Designing a minibinder against an Aeromicrobium protein dehydratase

One tyrosine stands out on this target: a broad aromatic ring on a helix, with a glutamate one turn further along. A binder here can offer that pair both packing and positive charge. The target is a protein dehydratase from Aeromicrobium, and the binder is a 90-residue minibinder. Every structure and every outcome below is computed; none has been measured.

Target sequence: MTFTPPGEVLTWQLPEVDPEKMKVLALLLADPNPIHFDPEAAAGIGAARVVNQGPSTMATVYNLFEQTHPDHRVARVSFRLLGNVLAGDAVTVSAVPSDQAEPDATTFDVTVRTGEGTTVITARAELVRRSEVAS

Starting binder sequence: SEEEPEEKKEMAEKIVSKFSKETKREFAREAKNVMRAMKVFAEMEAAEEEGEEDAEVDVDADEALEEFRARTKYLLEIYQELSEELKKNQ

Predicted complex (target, then binder):
């Protein structure tokens, strides 16, 4: 059980965004934007390396909660996409309960950062237990 | 009937076949969450086009797949194939 008690920071880390996974996702997500696989296209928008797909970076928020809350699902979520993640970047996802007074924290404020500390996504997630709905 | 999506799946499978066992395991777990994020991303884009504030979305991967089936079909297939392959190695 990797669940962190209420009041502590939940974390999930990806050591390196893998450009080969990015190629697969570009093919499968029907996203023809060359910034995801062509370094010259990425340079054209000022990026030092190819740019990760937005949905792939957003998905790291779900990766966190699958690790920390396997008996829950994300019932509501909002995202703000603030910056790009590049191939090779380390990614850290951090979450804190939105209401620290609650013993069962179900709403989280989430931050996705690159390895240098730059915030690229903020999110708020509301989690519910998977078995709360009668079968 | 356009066959370009089938060619993209085949190309993606070639790349995936070269992944290490660890990378395949990671990608299989990640692909499900990418499918979830695609639905939210699409809803955020729709809300922006209508001028609405941040959209809240009830996101369950099983429910989301029916709505995004055409856009995520081959990612789902690769996820399923990898999951089955990894079980055989257990």
């Amino acid at each position: 059980m990797t669940f962190t008690p209420p009041g502590e920071v939940l974390t999930w880390q990806l050591p390196e965004v893998d450009p080969e996974k990015m190629k697969v996702l570009a093919l499968l997500l029907a996203d023809p934007n060359p910034i995801h696989f062509d370094p010259e296209a990425a340079a054209g928008i000022g990026a030092a390396r190819v740019v990760n797909q937005g949905p792939s970076t957003m998905a790291t928020v779900y990766n966190l909660f699958e690790q920390t809350h396997p008996d829950h699902r994300v019932a509501r979520v909002s995202f703000r996409l603030l910056g790009n993640v590049l191939a090779g970047d380390a990614v850290t996802v951090s979450a804190v309960p939105s209401d620290q007074a609650e013993p069962d924290a179900t709403t989280f404020d989430v931050t996705v950062r690159t390895g240098e500390g730059t915030t690229v996504i903020t999110a708020r997630a509301e989690l519910v237990r998977r078995s709360e709905v009668a079968s | 009937s356009e066959e370009e999506p089938e060619e993209k799946k085949e190309m993606a499978e070639k790349i995936v076949s070269k992944f290490s066992k660890e990378t395949k395991r990671e990608f299989a777990r990640e692909a499900k969450n990418v499918m979830r994020a695609m639905k939210v991303f699409a809803e955020m884009e729709a809300a922006e086009e209508e001028g609405e504030e941040d959209a809240e979305v009830d996101v369950d991967a099983d429910e989301a797949l029916e709505e995004f089936r055409a856009r995520t079909k081959y990612l789902l297939e690769i996820y399923q194939e990898l999951s089955e392959e990894l079980k055989k190695n257990q």

The tyrosine is Y62 and the glutamate E66. Nearby lies a greasy helix with L25, L27, L28 and L29, flanked by the lysines K21 and K23. On the other side is a strand running from R73 to R80. The binder's helix 1 and helix 2 cover the target's helices, its loop around positions 54 to 58 meets the strand, and residues near 68 to 78 reach L28 and L29. Each trial is compared with the baseline, the best design so far, which at first is the starting design.

Trial 1 makes one mutation, E56D, in the binder loop beside the strand. The short version for E56D: likely worse binding. E56 packs on the target's R76 and forms a salt bridge with it, while D56 touches only S78. Aspartate keeps the charge but is shorter, which probably explains the lost salt bridge. The baseline stays.

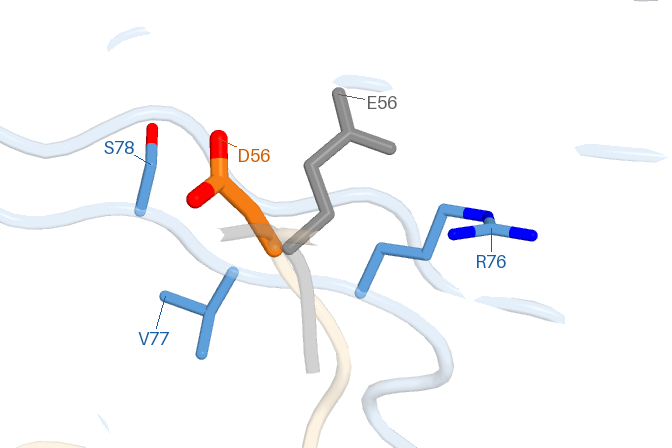
Close-up of E56D near the target's R76, V77 and S78, with the old side chain gray, the new one orange and target residues blue. These views use one predicted model apiece and draw its polar contacts as dashes; some don't hold up in repeat predictions, and the text doesn't count them.

Trial 2 is T72L, in the loop after the binder's helix 3. In our computational screen, T72L is predicted to weaken binding. T72 has no steady contact with the target, and L72 gains packing on L28. An extra greasy contact would normally look helpful, so the contacts don't explain this result. The baseline is unchanged.

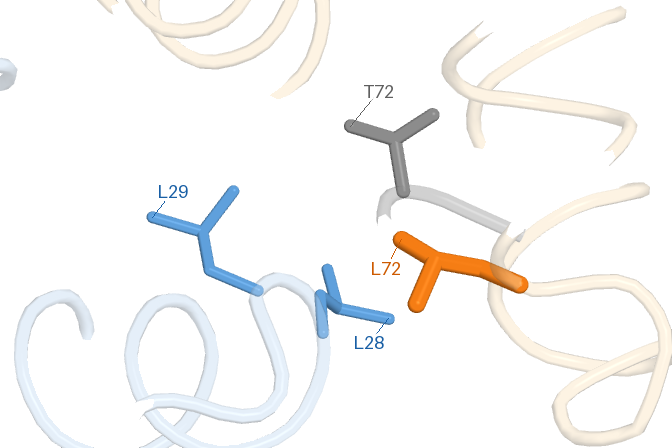
Close-up of T72L near the target's L28 and L29, with the old binder laid onto the new pose.

Trial 3 is I78Y, on the binder's helix 4. I78Y in the binder: likely on par with the baseline. Isoleucine and tyrosine both pack on the target's L28, and the only other change is that V34 on helix 2 loses its contact with L29. Tyrosine's ring can probably supply enough nonpolar surface to stand in for isoleucine. The mutation is not carried forward.

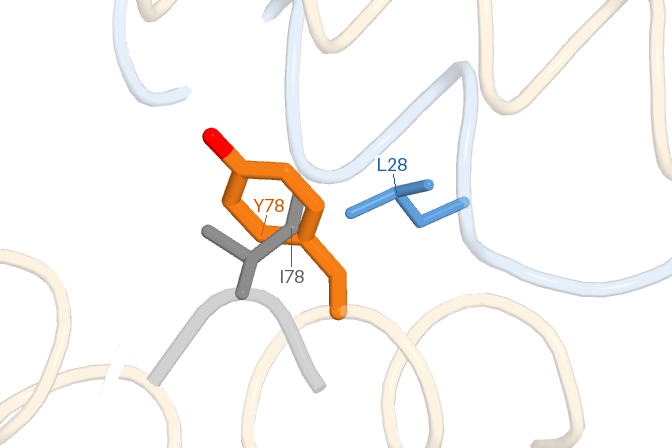
Close-up of I78Y beside the target's L28.

Trial 4 combines F19S, E30N, R36T and E56Y. Once all four are made, the binder is expected to grip the target about as tightly as the baseline does. S19 loses F19's packing on E20 and K21. N30 swaps a salt bridge with K21 for an H-bond to N63. T36 still packs on Y62 but gives up the salt bridge with E66. Y56 loses the salt bridge with R76 yet spreads over R76, V77, S78 and R124. Gains and losses may offset one another, but the set can't show which matter. The baseline stays.

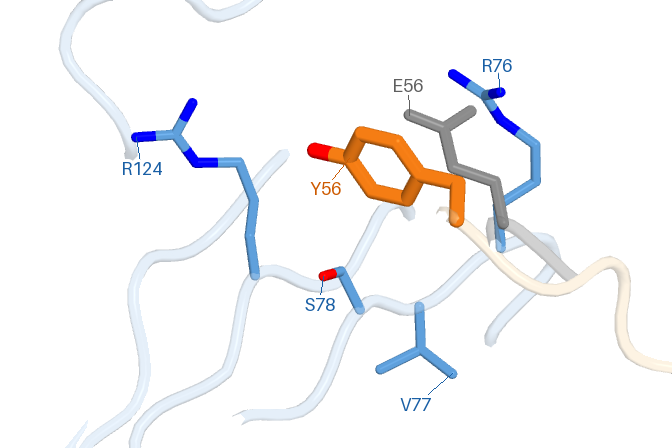
Close-up of E56Y among the target's R76, V77, S78 and R124.

Trial 5 is N33L, in the middle of helix 2. In terms of binding, N33L is predicted to be neither a gain nor a loss relative to the baseline. N33 packs on Y62 and forms H-bonds to N63 and E66; L33 packs on all three without those H-bonds. Added nonpolar contact may compensate for the lost polar ones. The baseline keeps N33.

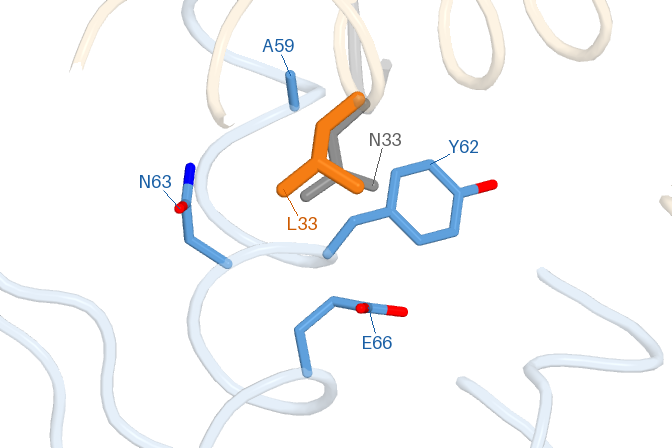
Close-up of N33L near the target's A59, Y62, N63 and E66.

Trial 6 is V57D, in the loop that runs beside the target strand. Binding to the target under V57D is predicted to be impaired. V57 pairs with V77, backbone to backbone. In the model D57 loses that pairing and makes only faint contact with R76 and V77. A charged side chain is probably a poor replacement for a nonpolar one next to V77. The baseline stays.

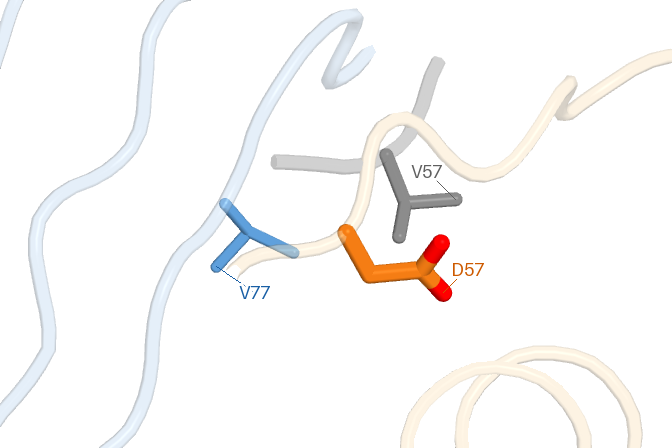
Close-up of V57D beside the target's V77.

Trial 7 combines F27L, R36L, F41E and E56L. The short version for this set: likely worse binding. L27 keeps F27's contacts with K21, V24 and L25. L36 still packs on Y62 but loses the salt bridge with E66. E41 keeps P55 and M58 but loses L81, and L56 trades its salt bridge for packing on R76, V77, S78, R124 and E126. Placing a charge at 41, against nonpolar neighbors, is one plausible cost, though the set doesn't isolate it. The baseline is unchanged.

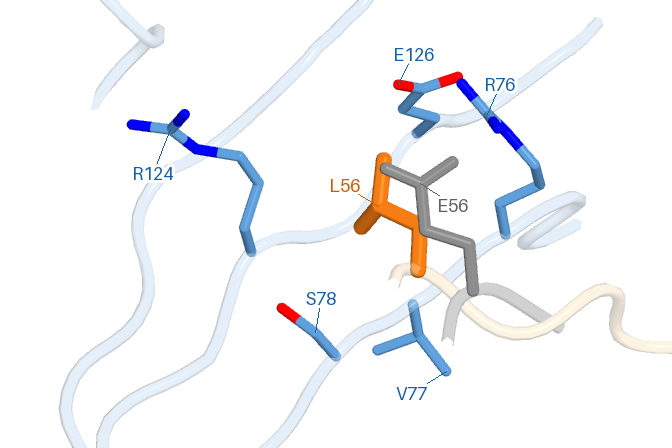
Close-up of E56L near the target's R76, V77, S78, R124 and E126.

Trial 8 combines V34T, V40A, E56L and K73P. In our computational screen, this set is predicted to strengthen binding. On helix 2, T34 packs on L25, P55 and S56, where V34 met L25, L29 and S56. A40 keeps only slight contact with Y62, V77 and F79, and V40's packing on M58 is gone. L56 gives up the salt bridge with R76 to pack on R76, V77 and R124. Position 73 touches nothing steadily before or after. Elsewhere, R29 gains a salt bridge with E66, and R71's side chain an H-bond to the backbone of L29. Those new polar contacts may help, but no single mutation can claim the gain. All four become part of the new baseline.

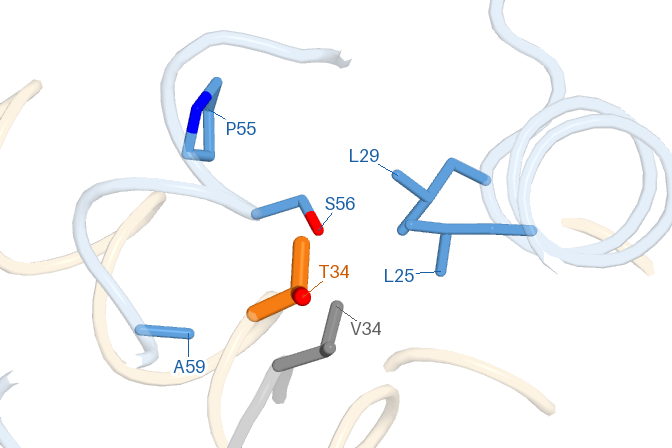
Close-up of V34T near the target's L25, L29, P55, S56 and A59.

Trial 9 adds K8L, F19M, R29K and L82V to that baseline. This set in the binder: likely a poorer binder than the baseline. L8 packs on L27 just as K8 does. M19 loses F19's packing on E20, K21 and V24, K29 loses R29's salt bridge with E66, and V82 loses a faint contact with L28. The salt bridge between the binder's E26 and the target's K21 disappears too. Weaker charge pairing may contribute, but the causes can't be separated. The baseline stays.

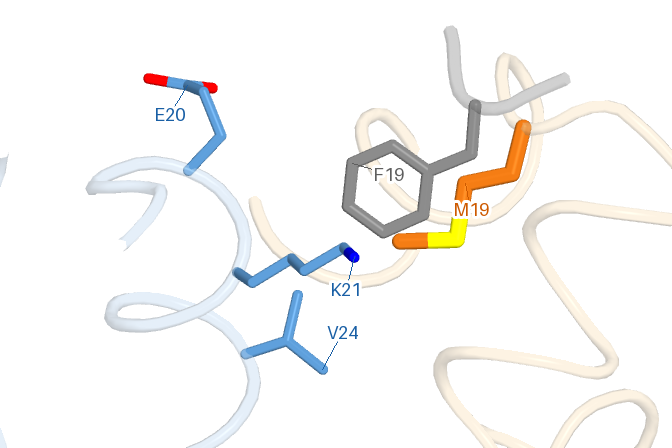
Close-up of F19M near the target's E20, K21 and V24.

Trial 10 combines A31T, T34I, A37V and F68W. Once these are made, the binder is expected to grip the target more loosely than the baseline does. T31 still only grazes L25. I34 gains L29 and A59 but loses P55, and V37 keeps A37's contacts and adds Y62. W68, on helix 3, loses F68's packing on L28 and L29. All four side chains are bulkier than those they replace, so crowding is a possible cause. None is carried forward.

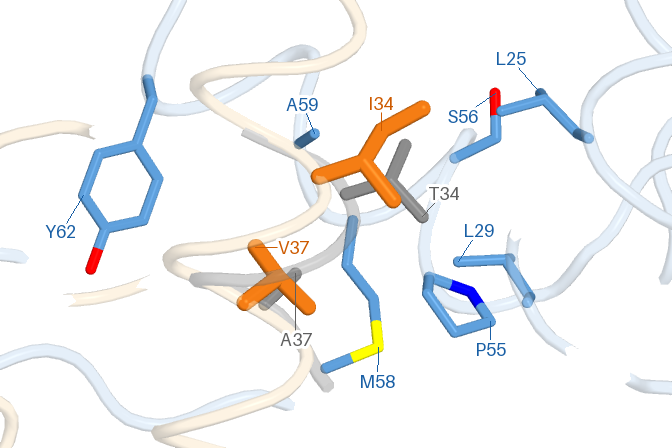
Close-up of T34I and A37V near the target's L25, L29, P55, S56, M58, A59 and Y62.

Trial 11 combines R29P, N33F, D54P and L56F. In terms of binding, this set is predicted to be a large step backward from the baseline. At stake are R29's salt bridge with E66, N33's packing on A59 and Y62 and its H-bonds to N63 and E66, D54's salt bridge with R80, and L56's packing on R76, V77 and R124. The model can't place the mutated binder reliably, so its new contacts can't be read. Proline tends to disrupt helices, which makes R29P a suspect, though not an isolated one. The baseline stays.

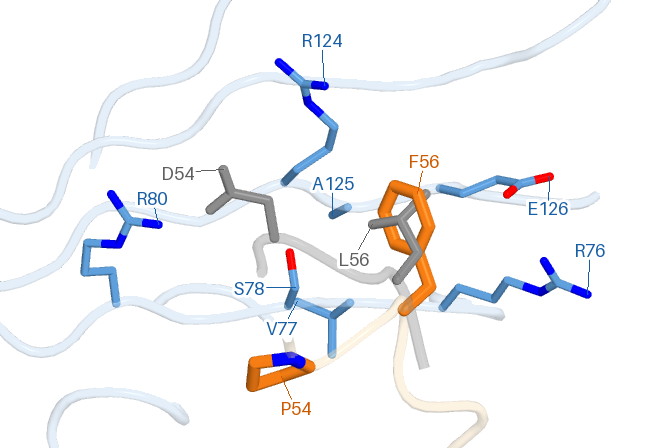
Close-up of L56F and D54P near the target's R76, V77, S78, R80, R124, A125 and E126.

Trial 12 is E53D, in the loop before the strand-facing residues. Binding to the target under E53D is predicted to be preserved. Neither side chain has a steady contact with the target, and both carry a negative charge, so little probably changes. The baseline keeps E53.

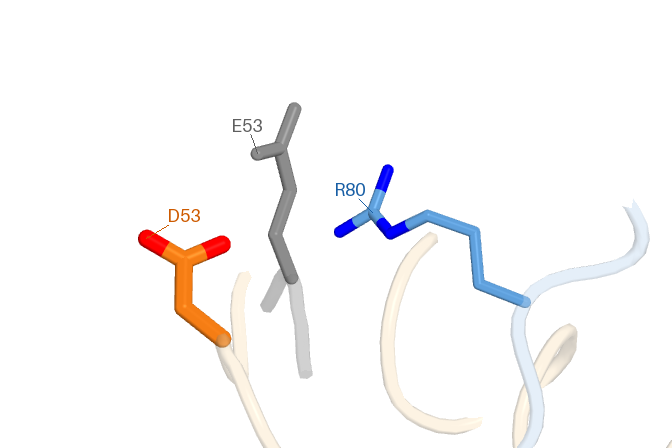
Close-up of E53D near the target's R80.

Trial 13 is M44W, toward the end of helix 2. The short version for M44W: likely worse binding. M44 packs on S78 and F79, while W44 packs on F79 and L81. Elsewhere, F41 gains packing on P55, but R29 loses its salt bridge with E66 and N33 its contact with A59. Tryptophan's bulk may shift the helix enough to cost those contacts. The baseline is unchanged.

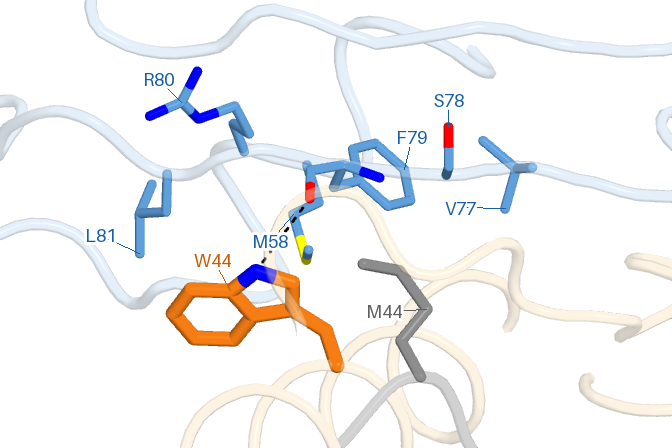
Close-up of M44W near the target's M58, V77, S78, F79, R80 and L81.

Trial 14 combines A12V, I15R, D54E and L75H. In our computational screen, this set is predicted to weaken binding. V12 improves on A12's faint touch by packing on L27 and L28. R15 loses E20, keeps V24 and K23, and sets its positive charge near K23's. E54 packs on R80 without D54's salt bridge. H75 loses L27 but keeps L28, adding an H-bond to its backbone. Repulsion between R15 and K23 is a likely cost, but the others changed alongside it. The baseline stays.

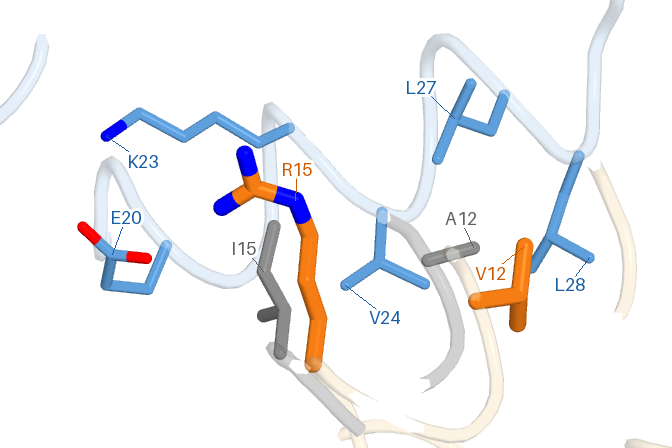
Close-up of I15R and A12V near the target's E20, K23, V24, L27 and L28.

Trial 15 is T34R, at the center of helix 2. T34R in the binder: likely a far poorer binder than the baseline. T34 packs on L25, P55 and S56. R34 keeps all three and adds packing on Q53 and H-bonds to Q53 and S56, so the local contacts alone don't explain the drop. A long, charged side chain may simply be costly to bury beside L25 and P55. The baseline keeps T34.

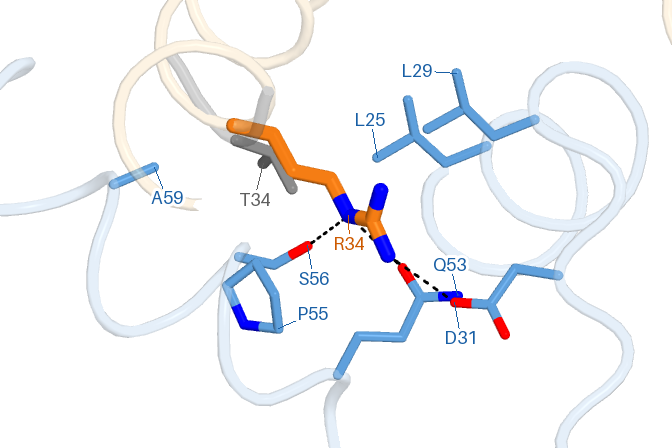
Close-up of T34R near the target's L25, L29, D31, Q53, P55, S56 and A59.

Trial 16 combines A12S, K32L, R36Q and E53D. Once these are made, the binder is expected to grip the target much more loosely than the baseline does. S12 still only brushes L27, and D53 has no steady contact. L32 loses K32's salt bridge with E66; Q36 loses R36's as well, though it still packs on Y62. Leaving E66 with fewer positive partners is the likeliest cause, yet the set doesn't prove it. The baseline stays.

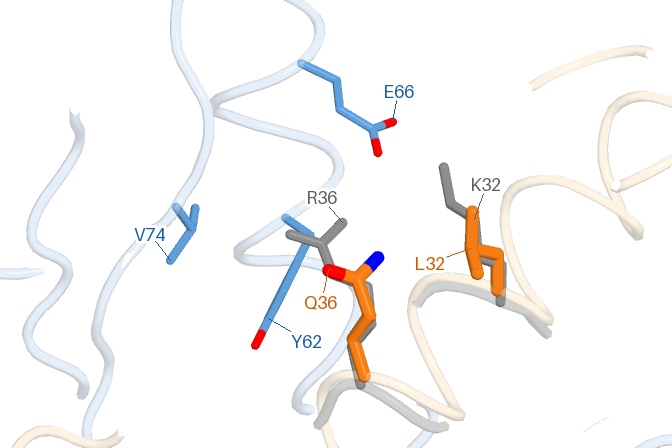
Close-up of R36Q and K32L near the target's Y62, E66 and V74.

Trial 17 is R71K, at the end of helix 3. In terms of binding, R71K is predicted to be an improvement over the baseline. R71 packs on L29 and its side chain forms an H-bond to L29's backbone; K71 has no steady contact. Elsewhere, T34 picks up L29 and M35 picks up L28, but R36 loses its salt bridge with E66. The contacts don't account for the gain. R71K joins the baseline.

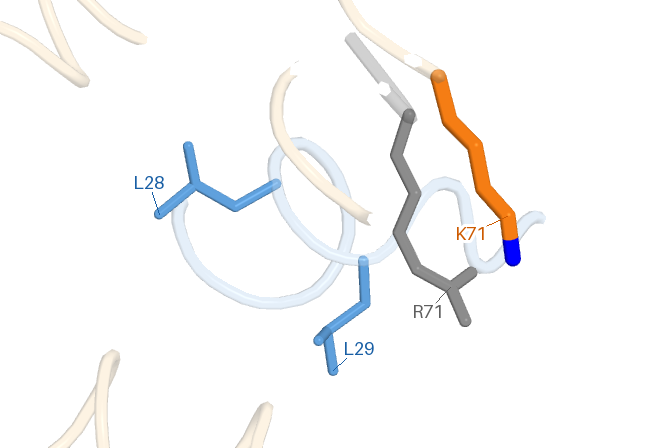
Close-up of R71K near the target's L28 and L29.

That makes the product of trial 17 the best design overall, predicted to bind far better than the starting one. It carries V34T, V40A, E56L, K73P and R71K.

Final binder sequence: SEEEPEEKKEMAEKIVSKFSKETKREFAREAKNTMRAMKAFAEMEAAEEEGEEDALVDVDADEALEEFRAKTPYLLEIYQELSEELKKNQ

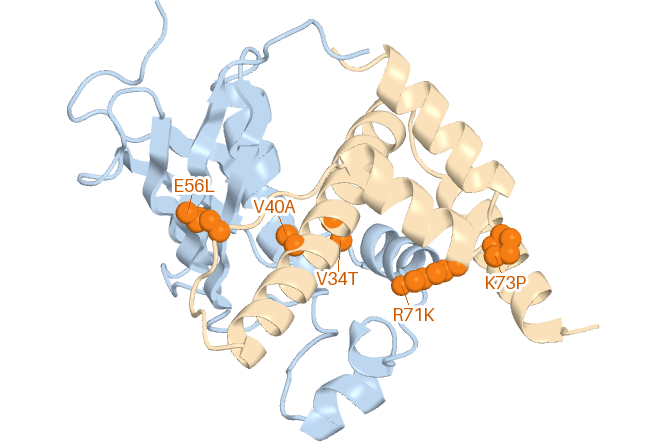
The whole final complex, with the target pale blue, the binder pale orange and the side chains that differ from the start shown as orange spheres.

What does this target want from a binder? Along its leucine-rich helix, the predictions favor nonpolar side chains: M11, I15 and V16 on helix 1, F27 on helix 2, and F68 and L75 further on. Acids at 26 and 30 suit K21. Around Y62 and E66, they favor positive charge at 29 and 32 with N33 between, although leucine at 33 does as well by itself.

Position 34 sits close to the target and should stay modest in size and uncharged: threonine is in the best design, and arginine alone is predicted to be very costly. Methionine suits 44 better than tryptophan. Beside the strand, V57 is worth keeping, as is D54, which pairs with R80. At 56, leucine is in the best design and shortening glutamate to aspartate hurts, but leucine's own share of the gain is unknown.

Avoid proline within helix 2 and positive charge near K23, with the caution that both were tested only in company. Finally, contact counting has limits here: T72L adds a contact and is predicted to lose, while R71K gives contacts up and is predicted to win.